The target was a nucleotidyltransferase domain-containing protein from a Deltaproteobacteria bacterium, with this sequence: MRKVNHKISMDSRIKKILRSLRKYNPEKVILFGSHAKRSYDKYSDIDLIIIKKTRKRFLNRIKEVLEIIKPDYPIDILVYTPEEFQRMISKRNPFIEFVIKEGKLIYEKSRIRIKTLV

The starting design was a minibinder of 85 residues: MESEIERIKRELDILIIILKIAINHGDPDDEELKEEIREAYKELKPLAKEYIALLKKNGFDVKTVKKEFSDLFDKVLDFLEKSEE

Modelled complex:
Amino acid sequence: MRKVNHKISMDSRIKKILRSLRKYNPEKVILFGSHAKRSYDKYSDIDLIIIKKTRKRFLNRIKEVLEIIKPDYPIDILVYTPEEFQRMISKRNPFIEFVIKEGKLIYEKSRIRIKTLV
Amino acid sequence: MESEIERIKRELDILIIILKIAINHGDPDDEELKEEIREAYKELKPLAKEYIALLKKNGFDVKTVKKEFSDLFDKVLDFLEKSEE
Repeated sequence: MRKVNHKISMDSRIKKILRSLRKYNPEKVILFGSHAKRSYDKYSDIDLIIIKKTRKRFLNRIKEVLEIIKPDYPIDILVYTPEEFQRMISKRNPFIEFVIKEGKLIYEKSRIRIKTLV
Repeated sequence: MESEIERIKRELDILIIILKIAINHGDPDDEELKEEIREAYKELKPLAKEYIALLKKNGFDVKTVKKEFSDLFDKVLDFLEKSEE
């Protein structure tokens, strides 16, 4: 009797999140925390930083993304503009330095569109 | 017919999540963020009262839910009063 272990190298929740964010059109999505590296803990929350051009206030950005993703699991979402993110890097913000060191870029918008058969 | 309890819970959950994210990751010296938090908190309070009232009306025990809101309110207010040295 054999059970097929259906294991996806990226968490299936991450793939679903990226699919749901297509129309949102972010510049970058960065995974950090336990899903960016191996964890021996039983459960890990998904922690995302999203780089998005926007004039919305900070909490309204998060609300908008939550309404798109509609997670039924614990999730942390931070949304920064490119300018805010660059400023935090240039000021050596300790949290952002940790994200750059430990995080994984899981999506980046292409500036030159190469035709694909998709 | 969709339950009114379920409708209000969906609205509450978004506010609860954004407030938890803000107090866990926010800079306590960021006054613009604190104003956003105050606005979200003002929206949350009457929704929480309405939700609790609906739970009582429908015979549900509210003790755990009341404590969860009380704990969140304390954390939000504590964050709003913080300043970094």

The site on the target combined a helical face, bearing Phe58, Leu59, Ile62, Lys63 and Leu66, with a strand running from Ile75 to Leu78. Loops supplied Arg57 and the stretch from Pro71 to Tyr73. The binder met this surface mainly with its first and second helices. All structures and binding effects described here were computed, not measured.

The first step put lysine in place of Ile21, phenylalanine in place of Leu33 and serine in place of Glu36. Ile21, in the binder's first helix, had rested on the target's Ile62 and Asp76. In the second helix, Leu33 had touched the target's Phe58 and Leu59, while Glu36 had hydrogen-bonded to their backbone and lain against Arg57. Predicted binding was far worse than that of the starting design. No reliable bound arrangement emerged, so the damage could not be traced to one change.

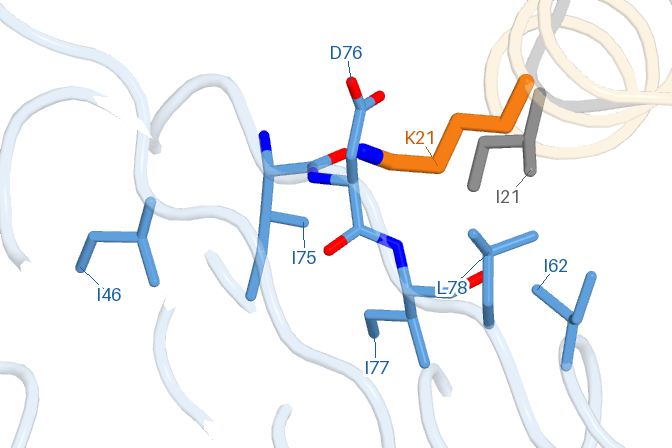
Lysine in place of Ile21, overlaid on the earlier pose near the target's Ile62 and Asp76, with the old side chain gray, the new one orange and target residues blue. Dashes in these pictures mark polar contacts in a single prediction; the discussion ignores those that don't recur across predictions.

The next step tried tyrosine in place of Glu36, aspartate in place of Glu39 and lysine in place of Ala40, all in the second helix. Besides the backbone bonds of Glu36, this region had supplied a salt bridge from Glu39 to the target's Arg57; Ala40 had no steady partner. The computed effect was strongly unfavorable. The binder could not be placed with confidence, perhaps because its polar contacts around Arg57 were disturbed together.

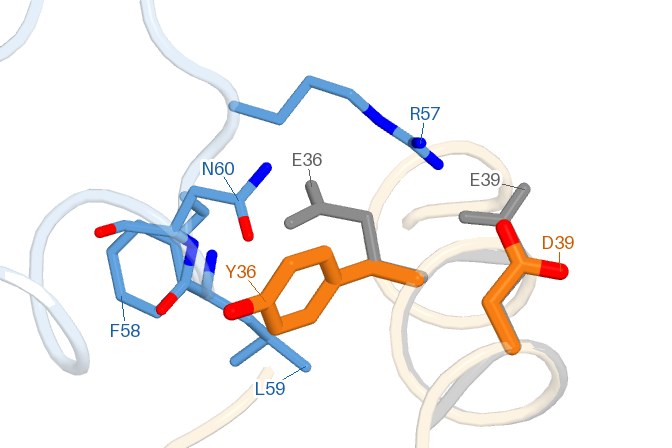
Tyrosine in place of Glu36 and aspartate in place of Glu39, overlaid on the earlier pose beside the target's Arg57 to Asn60.

Threonine in place of Ile21 was then tested alone, at the position facing the target's Ile62 and Asp76. This binder was predicted to perform like the best design so far, and the change was not kept. Threonine still touched Ile62 and met Leu78 instead of Asp76. Like isoleucine, it branches close to the backbone, which may have preserved enough of the fit.

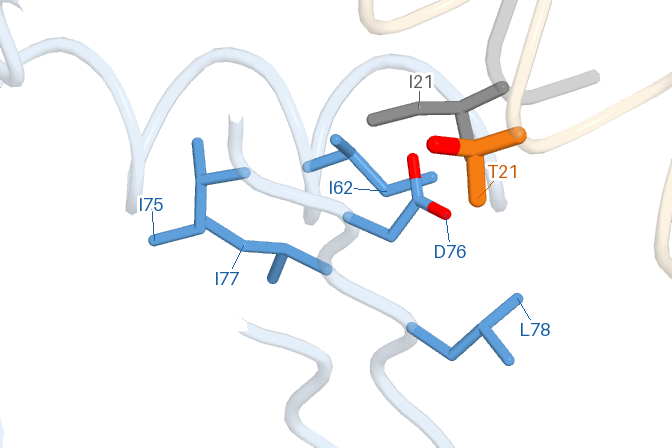
Threonine in place of Ile21, with the target's Ile62, Asp76 and Leu78.

Another step placed tyrosine in place of Glu35, a second-helix residue that had only grazed the target's Arg57. The modelled complex seemed more loosely bound. Tyrosine made equally little contact, and the salt bridge to Arg57 passed from the binder's Glu39 to its Glu32. Glu35 may have helped through its negative charge, which can attract an arginine without close contact.

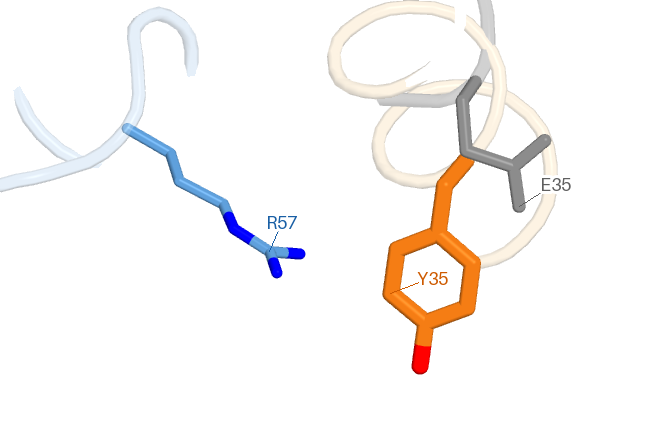
Tyrosine in place of Glu35, near the target's Arg57.

Leucine in place of His25 altered a first-helix residue that had hydrogen-bonded to the target's Asp76 and leaned on Leu78. The computed verdict was unfavorable. Leucine kept the contact with Leu78 but had no polar group to offer Asp76, so the missing hydrogen bond was the likely cost.

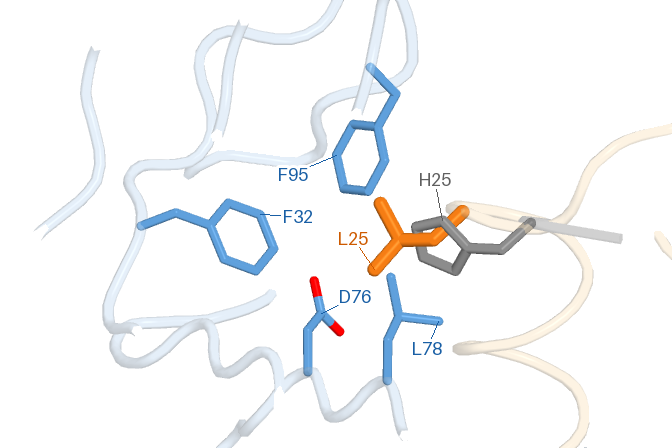
Leucine in place of His25, with the target's Asp76, Leu78 and Phe95.

The following step combined leucine in place of Ile14, isoleucine in place of Glu35 and tryptophan in place of Ile37. Ile14 had lain against the target's Lys63, while Glu35 and Ile37 had brushed Arg57 and Leu59, respectively. Binding was expected to decrease sharply. No dependable complex was obtained, leaving open whether the bulky tryptophan, the lost charge or the reshaped side chain at 14 mattered most.

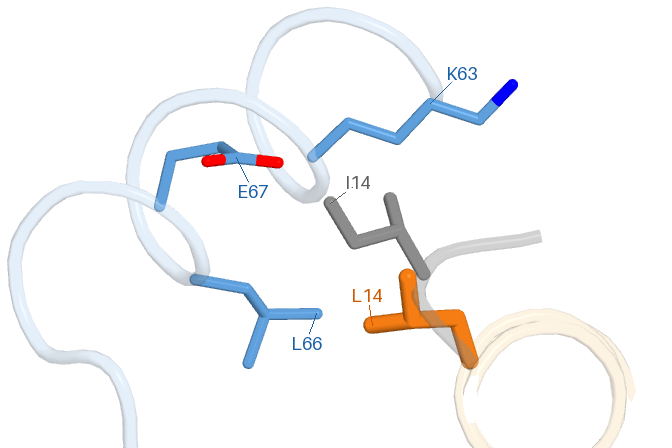
Leucine in place of Ile14, with the target's Lys63, Leu66 and Glu67.

Next came tyrosine in place of Ile21, valine in place of Leu33 and phenylalanine in place of Ala40. Ile21 had touched the target's Ile62 and Asp76, Leu33 had touched Phe58 and Leu59, and Ala40 had made no lasting contact. Predicted binding fell far below that of the best design so far. Phe40 reached the target's Leu59, Asn60 and Lys63, Val33 kept the old partners, and Glu36 gained hydrogen bonding to Asn60. However, Tyr21 now met the target's Ile62 and Leu78, and the binder's His25 lost both Asp76 and Leu78. The added rings may have displaced the first helix, at a cost the new contacts could not repay.

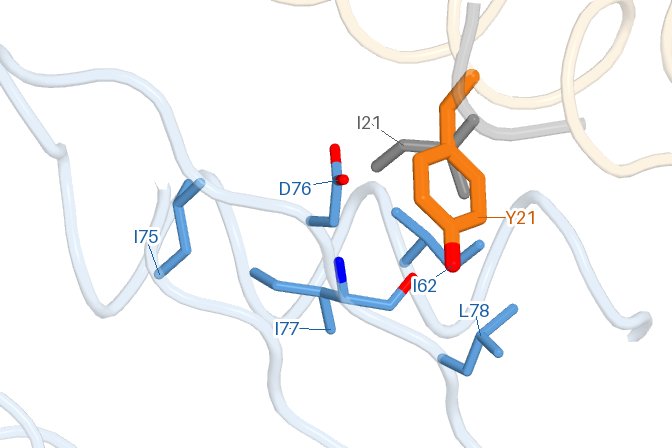
Tyrosine in place of Ile21, with the target's Ile62, Asp76 and Leu78.

Isoleucine in place of Glu39 tested, by itself, the residue that had formed a salt bridge with the target's Arg57. The computed effect was strongly unfavorable. Isoleucine found no steady partner, although the binder's Ile18 gained contact with the target's Leu59. A nonpolar side chain cannot pair with arginine, and this result suggested that the charge pair was a major support of the interface.

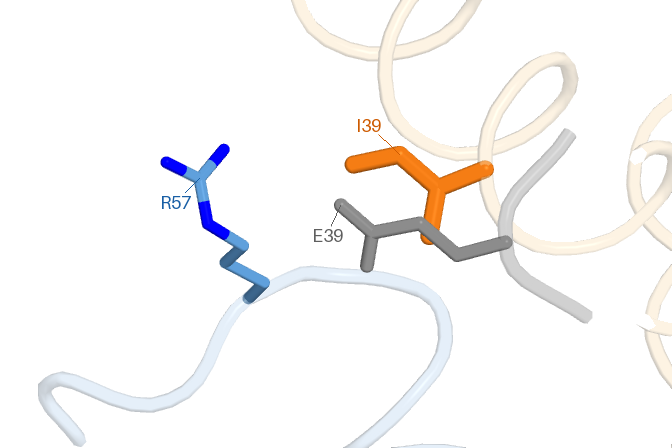
Isoleucine in place of Glu39, near the target's Arg57.

The next change was tryptophan in place of Ile18, which had sat against the target's Ile62 and Lys63 in the middle of the interface. This binder was predicted to underperform the best design so far by a wide margin. Its position on the target was uncertain. The large, rigid ring was probably too much for the space between the helices.

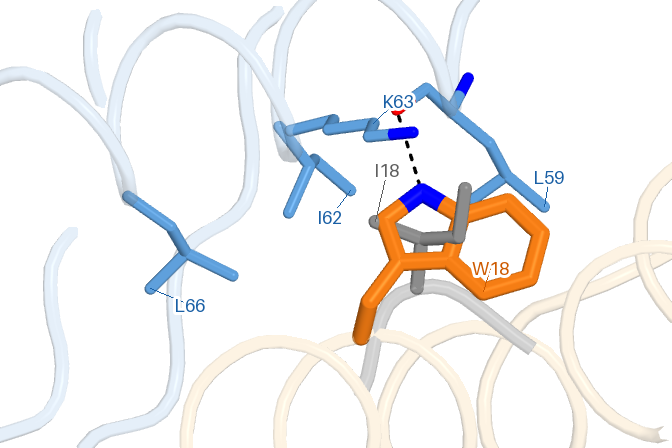
Tryptophan in place of Ile18, with the target's Leu59, Ile62, Lys63 and Leu66.

A further step used lysine in place of Ile21, asparagine in place of His25 and aspartate in place of Glu36. The original residues had covered the target's Ile62, bonded to Asp76 and bonded to the backbone of Phe58 and Leu59, respectively. The modelled complex seemed much more loosely bound. No credible pose was found. A charge beside Ile62 or the shorter reach of asparagine and aspartate could each have contributed.

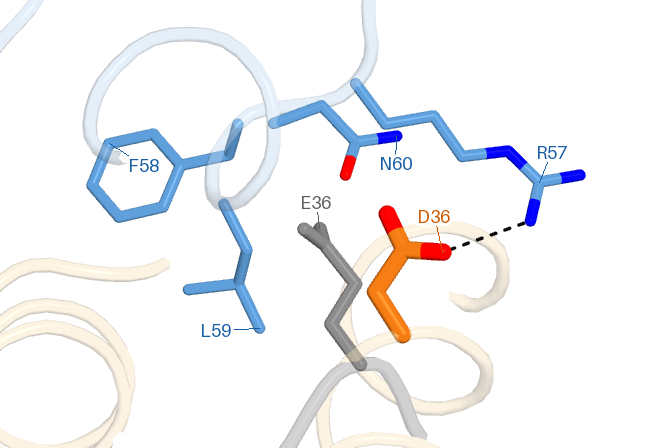
Aspartate in place of Glu36, beside the target's Arg57 to Asn60.

Lysine in place of Glu35 reversed the charge of a residue just within reach of the target's Arg57. The predicted verdict was unfavorable. Lysine also only skimmed Arg57, so contacts alone did not explain the result. Both lysine and the earlier tyrosine removed a negative charge near the arginine, a plausible common cause.

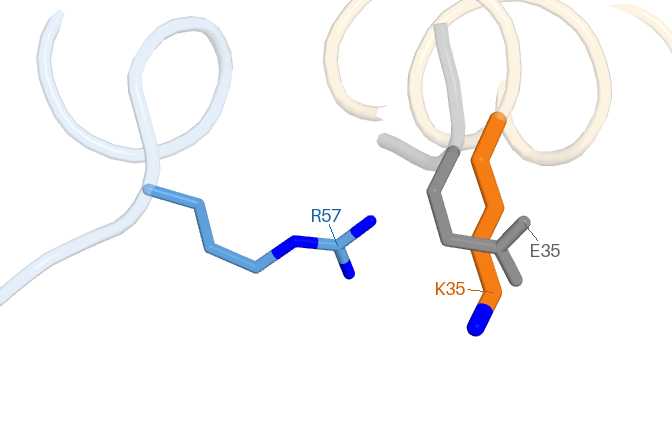
Lysine in place of Glu35, near the target's Arg57.

The step after that introduced glutamine in place of Glu36, which had touched the target's Arg57, Phe58 and Leu59 and hydrogen-bonded to the backbone of the latter two. Binding was expected to increase, and this variant became the best design so far. Glutamine retained the backbone bonds and its packing against Arg57 and Leu59, though not against Phe58. The binder's Glu32 also gained a salt bridge with Arg57. A neutral amide of the same length probably cost less to bury beside a leucine than a charged carboxylate did.

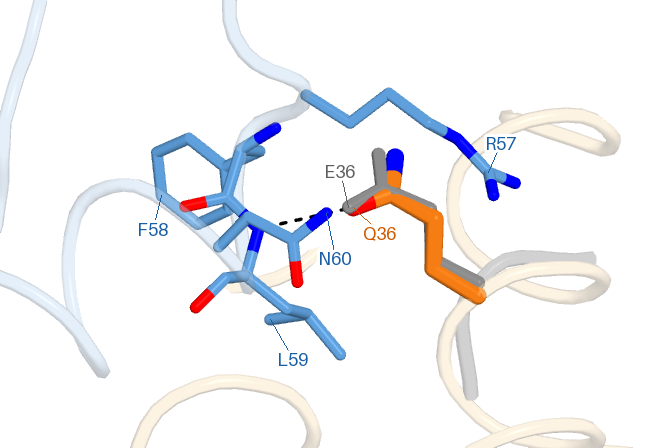
Glutamine in place of Glu36, beside the target's Arg57, Phe58 and Leu59.

With Gln36 carried forward, serine was tried in place of Ile18, which in that design rested on the target's Ile62. Predicted binding was worse than that of the best design so far. Serine made only faint contact with the target's Leu59, Ile62 and Lys63, and the binder's Leu33 lost Leu59. Taken with the tryptophan result, this suggested that position 18 needed a nonpolar side chain of intermediate size.

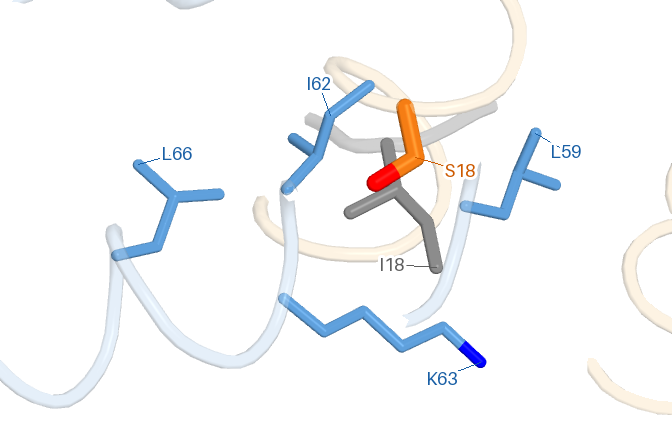
Serine in place of Ile18, with the target's Leu59, Ile62 and Lys63.

The next step brought tyrosine in place of Asn24, tryptophan in place of Glu39 and glutamate in place of Lys82. Asn24 had touched the target's Ser39 and Tyr40, Glu39 had paired with Arg57, and Lys82, in a binder loop, had hydrogen-bonded to Tyr40. The computed effect was strongly unfavorable. Tyr24 shifted to the target's Lys37 and Arg38, Trp39 and Glu82 had no steady partners, and Ile18 lost the target's Ile62. The binder's Glu35 formed a salt bridge with Arg57, without rescuing the design. Removing Glu39 was a likely contributor, given the earlier isoleucine result.

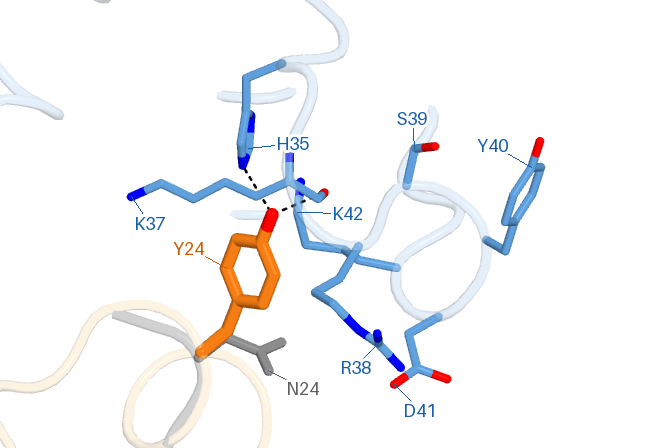
Tyrosine in place of Asn24, with the target's Lys37, Arg38, Ser39 and Tyr40.

Phenylalanine in place of Asp13, valine in place of Ala40 and aspartate in place of Ser70 followed, one change in each of the first three helices. None of the old residues had held a steady contact with the target. This binder was predicted to outperform the best design so far, and all three changes were kept. Phe13 lay against the target's Pro71 and Asp72, Val40 brushed Leu59, and Asp70 had no stable partner. The binder's Ile14 and Ile18 gained the target's Leu66 while giving up Lys63 and Ile62, respectively, and Glu43 formed a salt bridge with Lys63. Aromatic rings pack well against proline, which offered one explanation, but no change was tested separately.

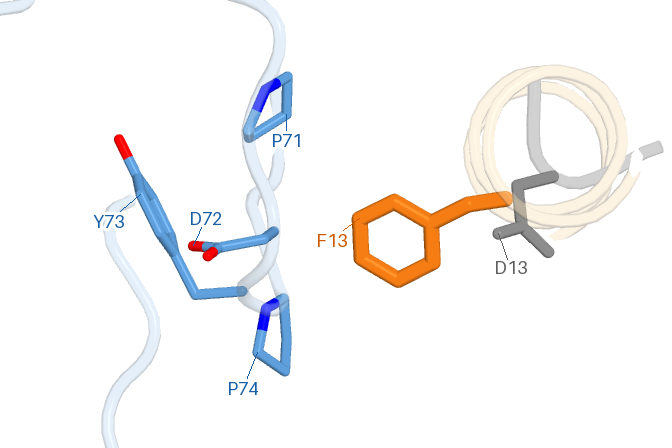
Phenylalanine in place of Asp13, with the target's Pro71, Asp72 and Tyr73.

That design then received tyrosine in place of Ile18, tyrosine in place of Leu33 and aspartate in place of Glu43. Ile18 had touched the target's Leu59, Lys63 and Leu66, Leu33 had touched Leu59, and Glu43 had paired with Lys63. The modelled complex seemed far more loosely bound. Tyr18 added the target's Ile62 and Tyr33 added Phe58, but the shorter Asp43 lost the salt bridge and Gln36 lost its backbone hydrogen bonds. The rings may have wedged the second helix away from its polar partners.

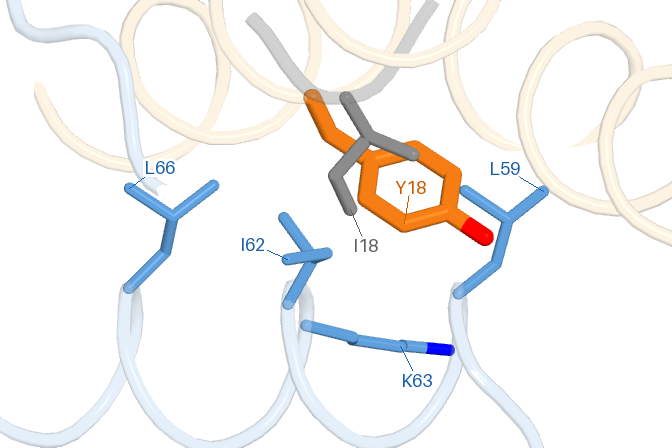
Tyrosine in place of Ile18, with the target's Leu59, Ile62, Lys63 and Leu66.

Another step installed arginine in place of Glu32, leucine in place of Gln36 and alanine in place of Glu39. Both glutamates had formed salt bridges with the target's Arg57, and Gln36 had bonded to the backbone of Phe58 and Leu59. The predicted verdict was strongly unfavorable. No trustworthy complex resulted. None of the new side chains could supply the old polar pairings, and Arg32 probably repelled the target's arginine.

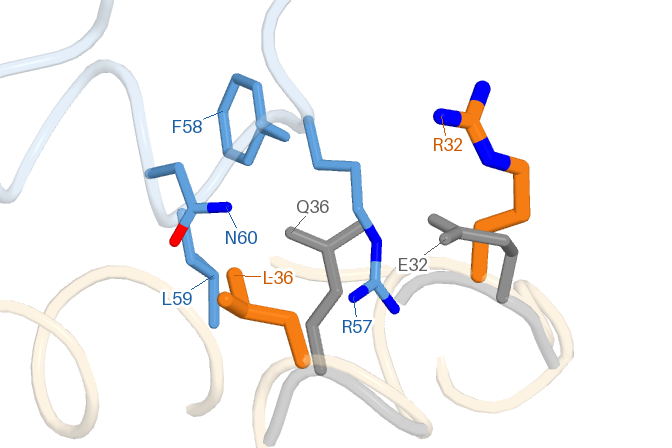
Leucine in place of Gln36 and arginine in place of Glu32, overlaid on the earlier pose beside the target's Arg57 to Asn60.

Threonine in place of Ile18 was next combined with phenylalanine in place of Ile21 and aspartate in place of Glu43. Ile18 had contacted the target's Leu59, Lys63 and Leu66, Ile21 had contacted Ile62, Asp76 and Ile77, and Glu43 had bridged to Lys63. Binding was expected to decrease greatly. The binder had no well-defined position. Shrinking one central side chain while enlarging its neighbor may have spoiled the fit, though the shortened acid could also have mattered.

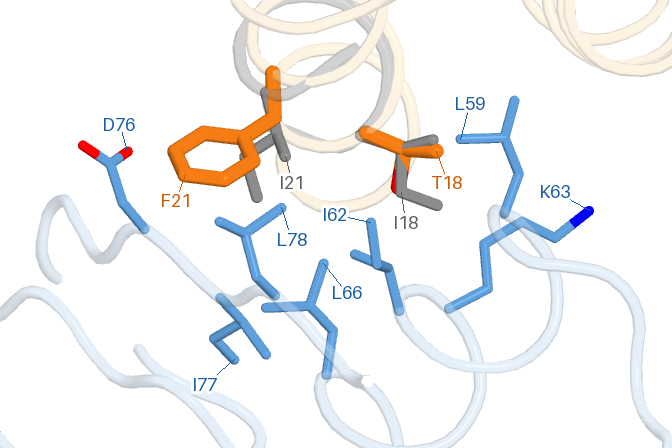
Phenylalanine in place of Ile21 and threonine in place of Ile18, with the target's Leu59, Ile62, Leu66 and Asp76.

A further step tried tryptophan in place of Phe13, serine in place of Glu32 and alanine in place of Leu33. Phe13 had lain on the target's Pro71 and Asp72, Glu32 had paired with Arg57, and Leu33 had touched Leu59. Predicted binding was far worse than that of the best design so far. Trp13 hydrogen-bonded to the backbone of the target's Pro71 and met Tyr73 and Pro74, while Ser32 and Ala33 made no lasting contact. The losses on the second helix probably outweighed anything gained, so tryptophan itself could not be judged.

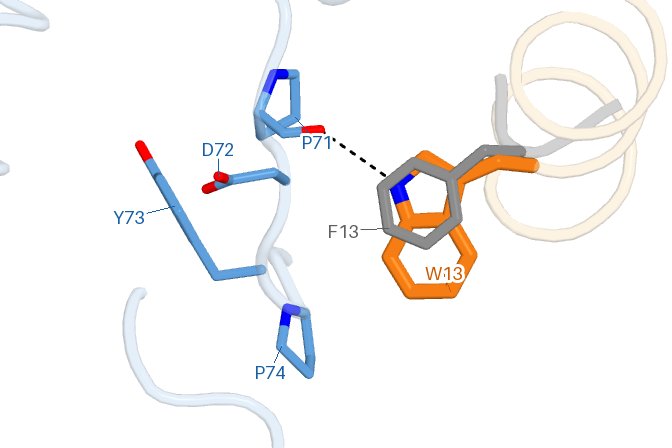
Tryptophan in place of Phe13, with the target's Pro71 to Pro74.

The best design overall carried Phe13, Gln36, Val40 and Asp70. It was predicted to bind far better than the starting design, with a confidently modelled interface, and had this sequence: MESEIERIKRELFILIIILKIAINHGDPDDEELKEQIREVYKELKPLAKEYIALLKKNGFDVKTVKKEFDDLFDKVLDFLEKSEE

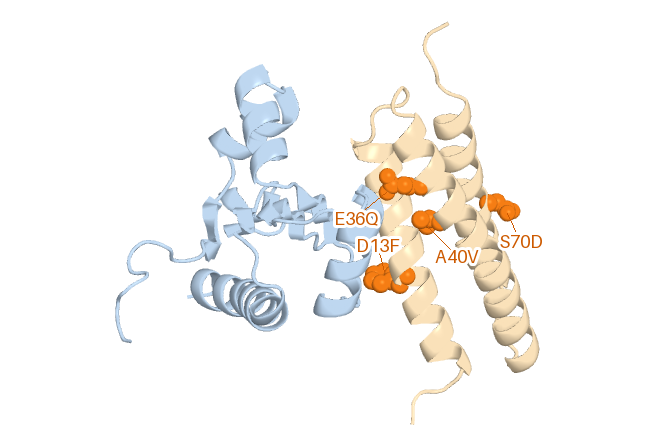
The final complex, with the target pale blue, the binder pale orange and the side chains that differ from the start shown as orange spheres.

For this target, the predictions favored a first helix with medium-sized nonpolar side chains at 14, 17, 18 and 21, covering the target's Leu59, Ile62, Leu66 and the adjoining strand. Isoleucine served at all four, and threonine was tolerated at 21. Position 25 favored histidine, which could bond to the target's Asp76 while touching Leu78 and Phe95. Phenylalanine at 13 extended the interface to the target's Pro71 and Asp72, although its benefit was predicted only together with Val40 and Asp70.

On the second helix, the predictions favored glutamine at 36 for the backbone of the target's Phe58 and Leu59, and glutamate at 39 for Arg57. The best design supported these with Leu33 against the target's Leu59, glutamates at 32 and 35 near Arg57, and Glu43 paired with Lys63. The predictions argued against a very large or very small residue at 18, leucine at 25, and removing the negative charge at 35 or 39. Aromatic rings at 21 or 33 appeared only in combinations that fared poorly, and added packing did not help predicted binding when it came with the loss of these hydrogen bonds and salt bridges.